The target was limonene-1,2-epoxide hydrolase from Streptomycetaceae.

Target sequence: MSSASPLDVARDFCAGFGPTYEDAVATCRKLVHPDVSWQSVTSNDHPVESLAALLDDLRRARETMGAEGFGIDVHRVRADGDLVVMRRTDTISDAEGNPLHVLDLMSMLRVVDGKIVWSRECFLDSRTSDEAWGG

Starting minibinder sequence: GLEEEIQELLDEAEAALEARGGEDAAETAEMYRNFAAEVVADKNAESMRIFIQLLKEVIEQLRQ

Folding the sequences together gives this model.
Amino acid sequence: MSSASPLDVARDFCAGFGPTYEDAVATCRKLVHPDVSWQSVTSNDHPVESLAALLDDLRRARETMGAEGFGIDVHRVRADGDLVVMRRTDTISDAEGNPLHVLDLMSMLRVVDGKIVWSRECFLDSRTSDEAWGG
Amino acid sequence: GLEEEIQELLDEAEAALEARGGEDAAETAEMYRNFAAEVVADKNAESMRIFIQLLKEVIEQLRQ
């Protein structure tokens, strides 16, 4: 049985990244390579270079802004071999379900043997996100 | 400036996608171009710099 396709992994990551913080952590542990190179809104100036560092960023977001809930809505996805590009909306919510941030972004992943090894994000104007992330 | 650099990188990314010969190359290039148009329209220099960096890294990935 071969590994899930890059498209399947990307969709599974997005579907499993939430609704709770614990779900998001579990999904990262399942689908993200331990040595991943991952850049996101919390690390705009350089990627983190491990799953452990990615999870530390997620924990920090929980601790500093109350990021307890997550949802990803994928609008368009395409793959070119092991590279996947997505246009999506990510919603981050507090423990009571109030939206803290709604991020409109393009995401690019490289998937090898069913694990995300490389991930980059670029988001559009997210003025509330800039304030929350210290930007 | 930033807009000109984005356009140059989009051309380079499209060439790299075409060179790989993937079935979805044209659609993938379209996704990059459409997002770039929104980044430029947003007029947020930080978003443009992030997208420039992302395109450079994507081009590196495509050439592997």
């Amino acid at each position: 049985m071969s590994s899930a396709s890059p498209l399947d992994v990307a969709r599974d990551f997005c579907a499993g990244f939430g609704p709770t913080y614990e779900d998001a952590v579990a999904t990262c542990r399942k689908l993200v390579h331990p040595d991943v190179s991952w850049q996101s809104v919390t690390s705009n100036d350089h990627p983190v270079e491990s799953l452990a560092a990615l999870l530390d960023d997620l924990r920090r977001a929980r601790e500093t802004m109350g990021a307890e809930g997550f949802g990803i809505d994928v609008h368009r996805v395409r793959a070119d071999g092991d590279l996947v590009v997505m246009r999506r909306t990510d919603t981050i919510s507090d423990a009571e379900g109030n939206p803290l941030h709604v991020l409109d972004l393009m995401s690019m992943l490289r998937v090898v043997d069913g694990k995300i090894v490389w991930s980059r994000e670029c988001f559009l104007d997210s003025r509330t996100s800039d304030e929350a992330w210290g930007g | 400036g930033l807009e000109e650099e984005i356009q140059e990188l989009l051309d380079e990314a499209e060439a790299a996608l075409e060179a790989r010969g993937g079935e979805d190359a044209a659609e993938t290039a379209e996704m990059y171009r459409n997002f770039a148009a929104e980044v430029v329209a947003d007029k947020n220099a930080e978003s443009m710099r992030i997208f420039i960096q992302l395109l450079k890294e994507v081009i590196e990935q495509l050439r592997q």

All structures and binding changes described here were computed, not measured.

## Variant 1: E27Q+E38Y

The starting design served as the first reference, the best design so far. In its helix 2, Glu27 formed a salt bridge with target Arg78, while Glu38 paired with target Arg87 and touched Leu124. E27Q+E38Y was predicted to be very harmful. The binder could not be placed reliably, perhaps because it had lost two negative charges facing an arginine-rich sheet.

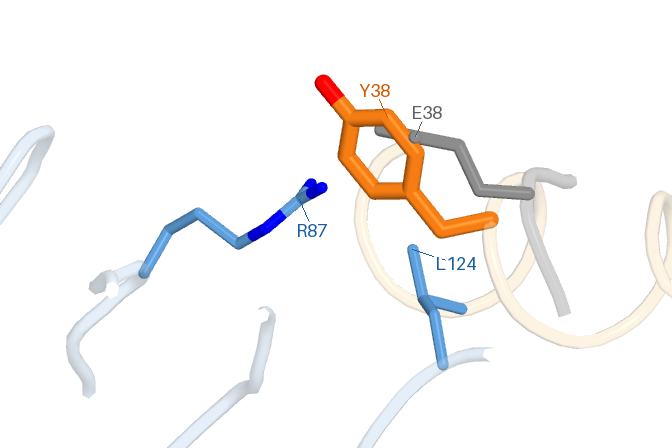
E38Y, laid onto the reference pose near target Arg87 and Leu124, with the old side chain gray, the new one orange and target residues blue. These views use one predicted model apiece and draw its polar contacts as dashes; a bond that most other predictions lack is treated as absent in the text.

## Variant 2: Q61K

Gln61, in binder helix 3, hydrogen-bonded to target Arg110 and lay against Leu83 and Trp118. Lysine here was predicted to be severely harmful. No dependable pose emerged, but a positive charge beside Arg110 plausibly turned a polar attraction into repulsion.

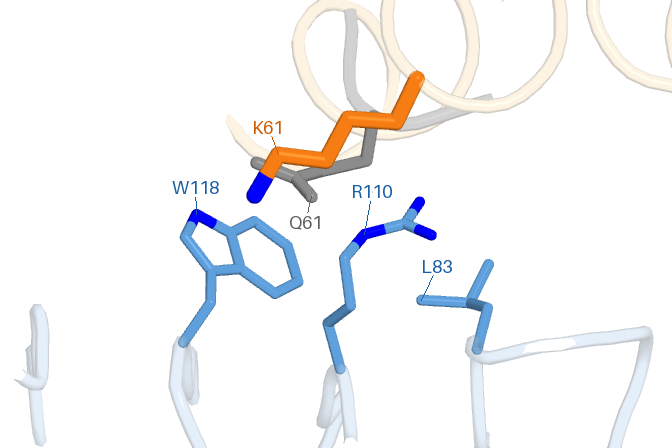
Q61K beside target Leu83, Arg110 and Trp118.

## Variant 3: F35L+F51L

Binder Phe35, in helix 2, spread across target Arg87, Leu105, Met106 and Cys122 through Leu124; Phe51, in helix 3, touched target Cys122. The double substitution was predicted to be helpful and became the reference. Leu35 retained target Arg87, Met106 and Leu124, and Leu51 reached Met106. Smaller hydrophobic side chains may have eased the fit, although neither could be credited alone.

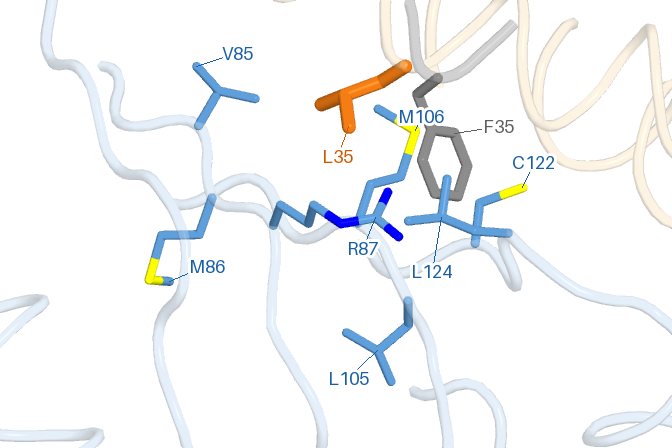
F35L among target residues including Arg87, Met106, Cys122 and Leu124.

## Variant 4: T28I

Thr28, in binder helix 2, only grazed target Arg78, Ala79 and Asp80. Predicted to be helpful, T28I was carried forward. Isoleucine settled against target Arg78 and Val85, the pose shifted, and binder Glu30 regained a salt bridge with target Arg76. Exchanging a hydroxyl for a larger hydrocarbon branch probably suited the valine and the nonpolar stem of the arginine.

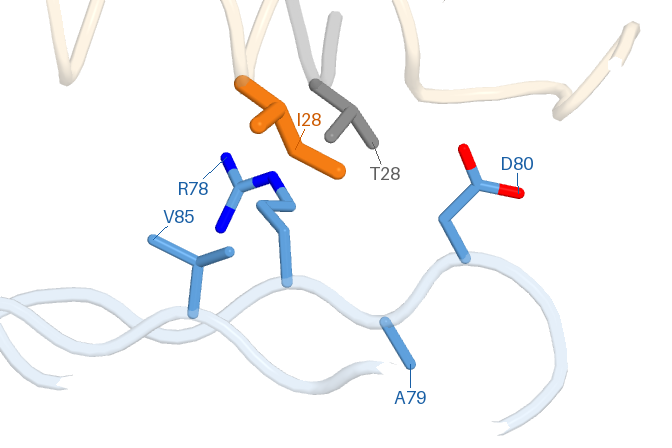
T28I with target Arg78, Ala79, Asp80 and Val85.

## Variant 5: Y32L

One turn along, binder Tyr32 covered target Val85, Met106 and Met108. Its replacement by leucine was predicted to be harmful. Leu32 merely brushed Met108, and binder Ile28 lost contact with Val85. This hydrophobic patch apparently needed the reach and breadth of the ring.

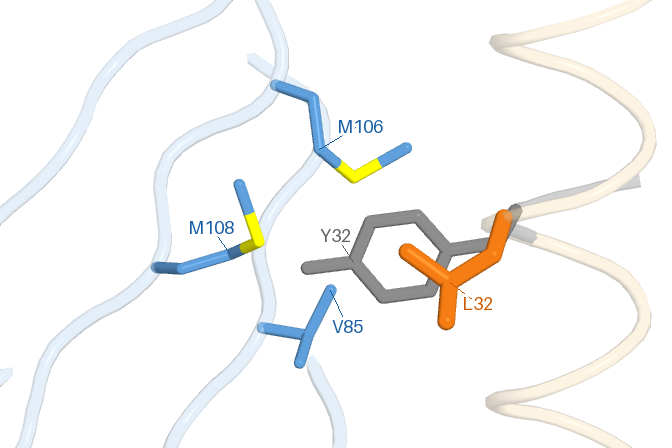
Y32L facing target Val85, Met106 and Met108.

## Variant 6: N44D+V58G

Asn44, in a binder loop, had no lasting target contact, whereas Val58 in helix 3 rested on target Met108. Together, the substitutions were predicted to be harmful. Asp44 scarcely reached target Ser126, and Gly58 kept little contact with Met108. Glycine removes nonpolar surface and tends to destabilize helices, making it the likelier cause, though it was not tested separately.

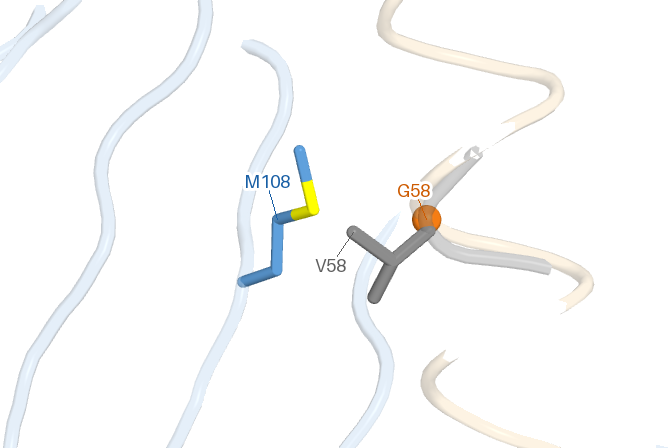
V58G opposite target Met108.

## Variant 7: I28K+E30K

In binder helix 2, Ile28 lay against target Arg78 and Val85, and Glu30 paired with target Arg76. The prediction for two lysines was strongly harmful, and the model found no trustworthy placement. Added positive charge beside the arginines, along with lost packing and ion pairing, offered a likely explanation.

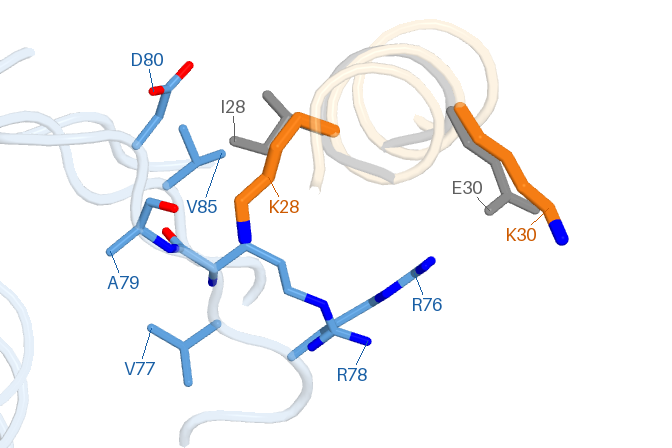
I28K+E30K, laid onto the reference pose near target Arg76, Arg78 and Val85.

## Variant 8: R20K

Arg20, in binder helix 1, formed salt bridges with target Asp80 and Asp82 and a hydrogen bond to the Asp80 backbone. R20K was predicted to be very harmful. Lysine still touched Asp80 but made none of those polar interactions. Charge alone seemed insufficient: the flat guanidinium group of arginine can engage several acceptors in a geometry that lysine cannot copy.

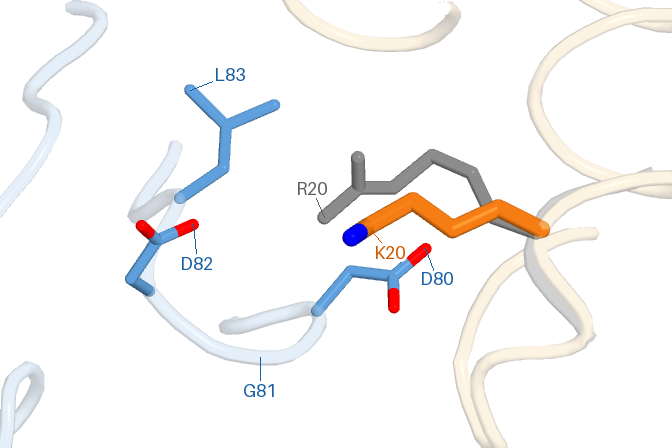
R20K beside target Asp80, Gly81, Asp82 and Leu83.

## Variant 9: L35F+I50K

Binder Leu35 contacted target Met106, Cys122 and Leu124, while Ile50 in helix 3 touched target Thr42. This pair was predicted to be helpful, and both substitutions entered the reference. The restored Phe35 extended to target Arg87, Leu105 and Phe123, and Lys50 formed a salt bridge with target Asp130. Broader packing, the new ion pair or both could have been responsible. The gain in variant 3 therefore did not establish a preference for leucine at position 35.

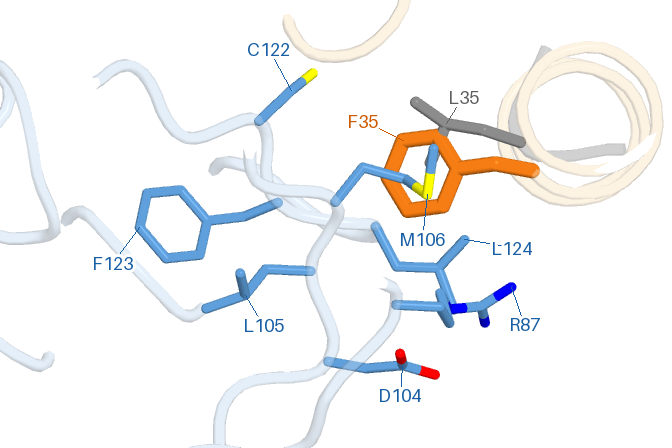
L35F among target residues including Arg87, Leu105, Met106 and Phe123.

## Variant 10: R20M+E30F

Binder Arg20 held target Asp80 by both side chain and backbone, and binder Glu30 paired with target Arg76. Making both hydrophobic was predicted to be harmful. Met20 leaned on target Asp80 and Leu83, while Phe30 hardly met Arg76. The modest packing probably failed to repay the lost polar interactions.

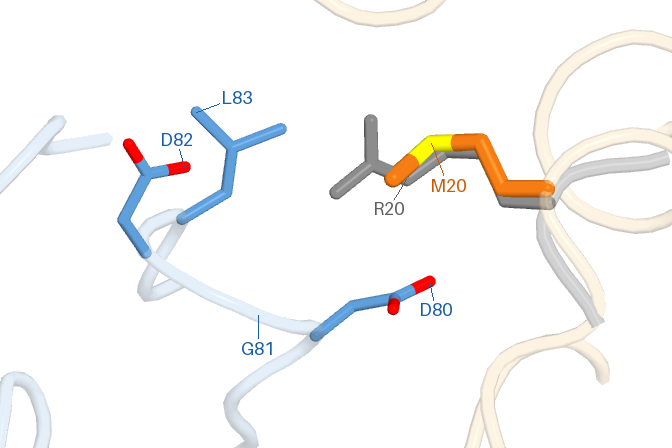
R20M near target Asp80 through Leu83.

## Variant 11: Y32M+K50G

Binder Tyr32 sat against target Val85 and Met106, and binder Lys50 paired with target Asp130. The variant was predicted to be harmful. Met32 kept only Met106, and Gly50 could form no salt bridge. Reduced packing, lost charge and a more flexible helix were all plausible contributors.

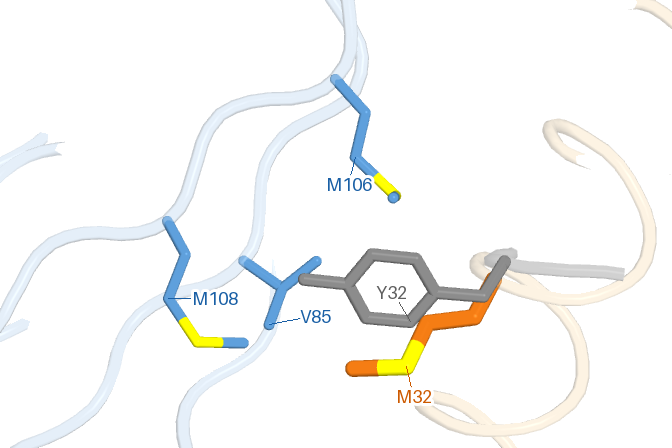
Y32M with target Val85, Met106 and Met108.

## Variant 12: E38S+S47L

Binder Glu38 paired with target Arg87 but also lay near the like-charged Asp104. Ser47, in binder helix 3, hydrogen-bonded to the side chain and backbone of target Ser126. Changing both was predicted to be harmless, without a gain, so the reference stood. Ser38 made only faint contacts, and Leu47 met target Leu124. New packing and relief of repulsion may have offset the lost bonds.

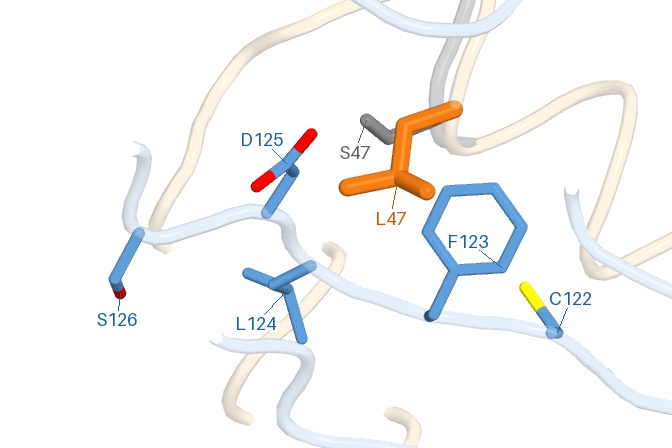
S47L alongside target Cys122 through Ser126.

## Variant 13: R20G

This substitution removed the binder side chain that gripped target Asp80 and lay near the positive Arg110. It was predicted to be harmful. Gly20 made no persistent contact, again suggesting that the polar bonds of arginine mattered. The contacts did not explain why lysine, against an earlier reference, had cost more.

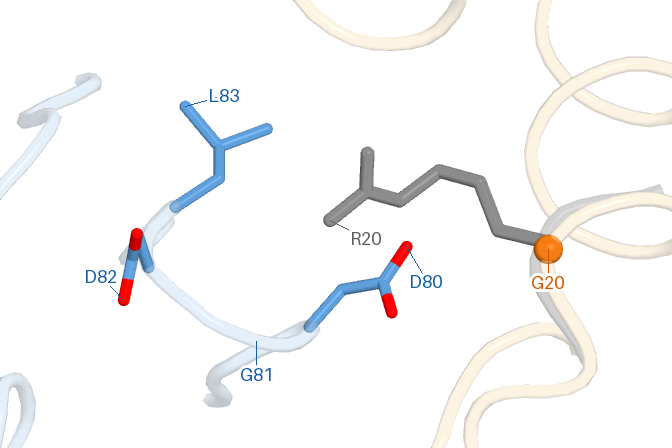
R20G beside target Asp80 through Leu83.

## Variant 14: F35Y+L62M

Binder Phe35 occupied the patch around target Met106 and Cys122, while Leu62, late in helix 3, skimmed target Leu83 and Met108. The pair was predicted to be neutral and was not retained. Tyr35 hydrogen-bonded to the backbone of target Cys122 and Phe123 but lost Leu105 and Leu124; Met62 remained peripheral. The new bonds perhaps just balanced the lost packing and the cost of burying a hydroxyl.

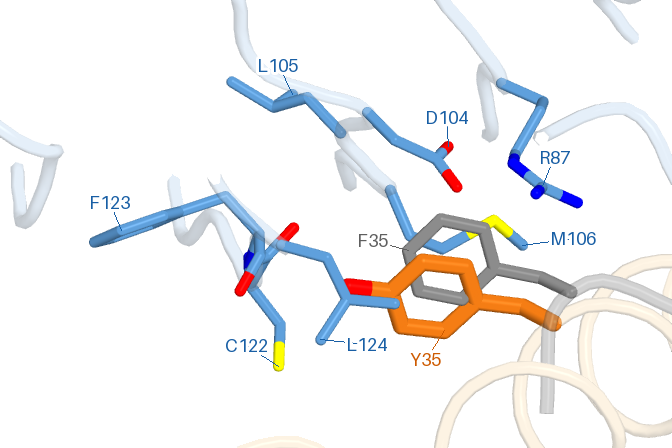
F35Y among target residues including Asp104, Met106, Cys122 and Phe123.

## Variant 15: F35V+E57F

Binder Phe35 covered its broad patch, and Glu57 in helix 3 lay against target Trp118 and Arg120, forming a salt bridge with the latter. A harmful effect was predicted for this combination. Val35 lost target Leu105, Cys122 and Phe123, while Phe57 kept the packing without the ion pair. Binder Gln61 also lost its hydrogen bonds to target Arg110. Any of these losses could have contributed.

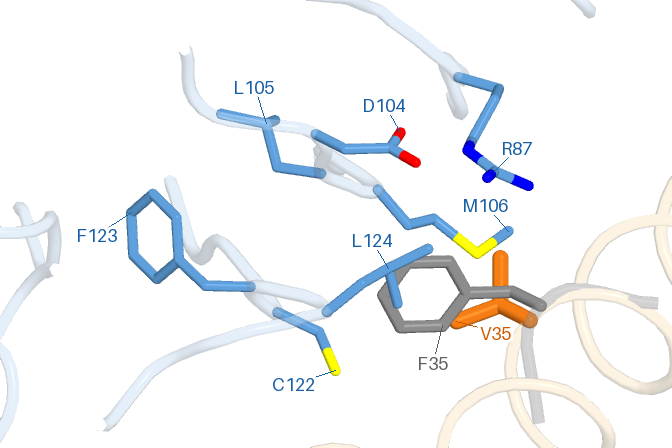
F35V facing target residues including Arg87, Met106 and Leu124.

## Variant 16: E27D

In the reference, binder Glu27 rested against target Arg78 without a salt bridge. Shortening it was predicted to be harmless but no better, leaving the reference unchanged. Asp27 paired with both target Arg76 and Arg78. Exposed salt bridges compete with water, which may explain why they brought no advantage.

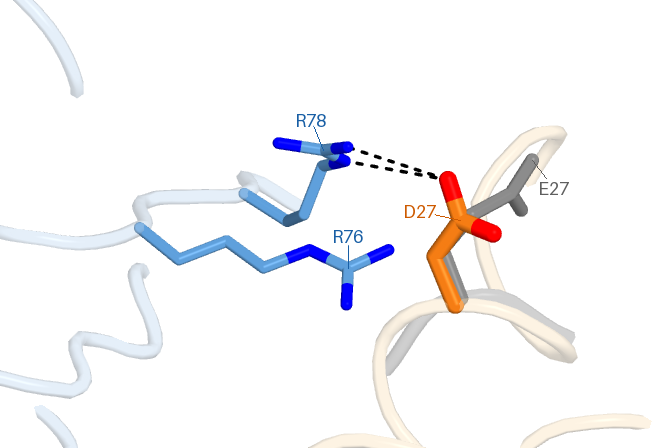
E27D near target Arg76 and Arg78.

## Variant 17: D24H+E57L

Asp24, in a binder loop, touched target Arg78, and binder Glu57 contacted target Trp118 while pairing with Arg120. The substitutions were predicted to make little difference and were not kept. His24 and Leu57 preserved the packing, suggesting that the Arg120 salt bridge was dispensable in this combination.

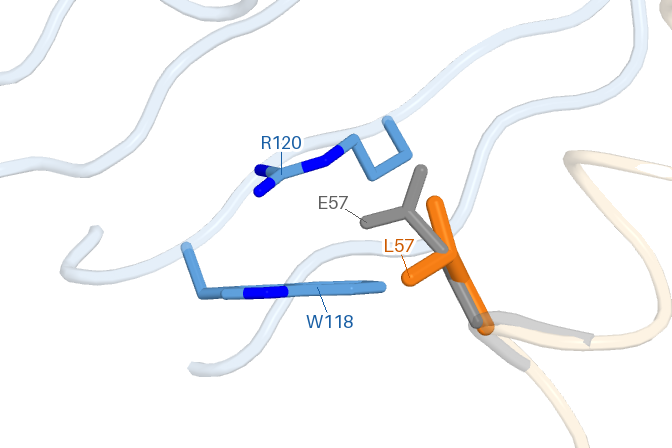
E57L against target Trp118 and Arg120.

## Variant 18: E46S

Glu46, early in binder helix 3, made only glancing contact with target Ser126. Serine was predicted to be neutral, and the reference stayed. Ser46 gained a hydrogen bond to Ser126, probably worth little more than the bonds to water it replaced.

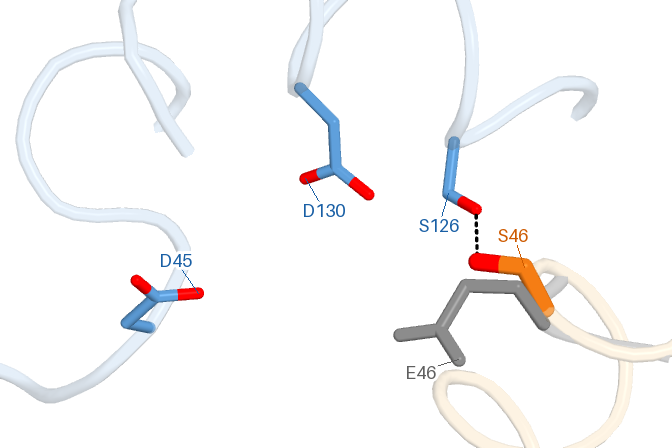
E46S with target Asp45, Ser126 and Asp130.

## The final design and the target's preferences

Variant 9 was the best overall. It differed from the start by T28I+I50K+F51L and was predicted to bind far better, with a confidently modelled interface.

Final sequence: GLEEEIQELLDEAEAALEARGGEDAAEIAEMYRNFAAEVVADKNAESMRKLIQLLKEVIEQLRQ

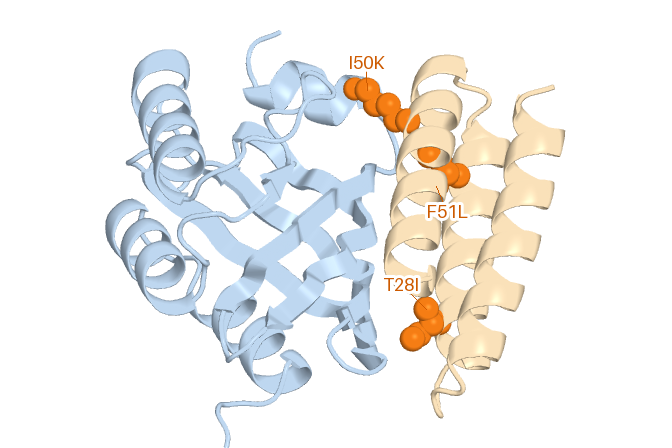
The final complex, with the target pale blue, the binder pale orange and side chains differing from the start as orange spheres.

The predictions favored a hydrophobic binder face over target Val85, Met106, Met108, Cys122 and Leu124. Binder Ile28 and Tyr32 had the clearest support, each from a single substitution. An aromatic ring at 35, leucine at 51 and valine at 58 were supported only by paired changes, while Met31 and Leu54 supplied packing but were never varied.

Around that face, the model favored specific polar partners, above all binder Arg20 for target Asp80 and binder Gln61 for target Arg110. Less directly, it supported acids at binder positions 27 and 30 facing the target's arginines, and Lys50 near target Asp130. The predictions argued against replacing Arg20, even with lysine, placing lysines beside target arginines, or reducing helical contact residues to glycine. Extra polar bonds at the rim brought no predicted benefit.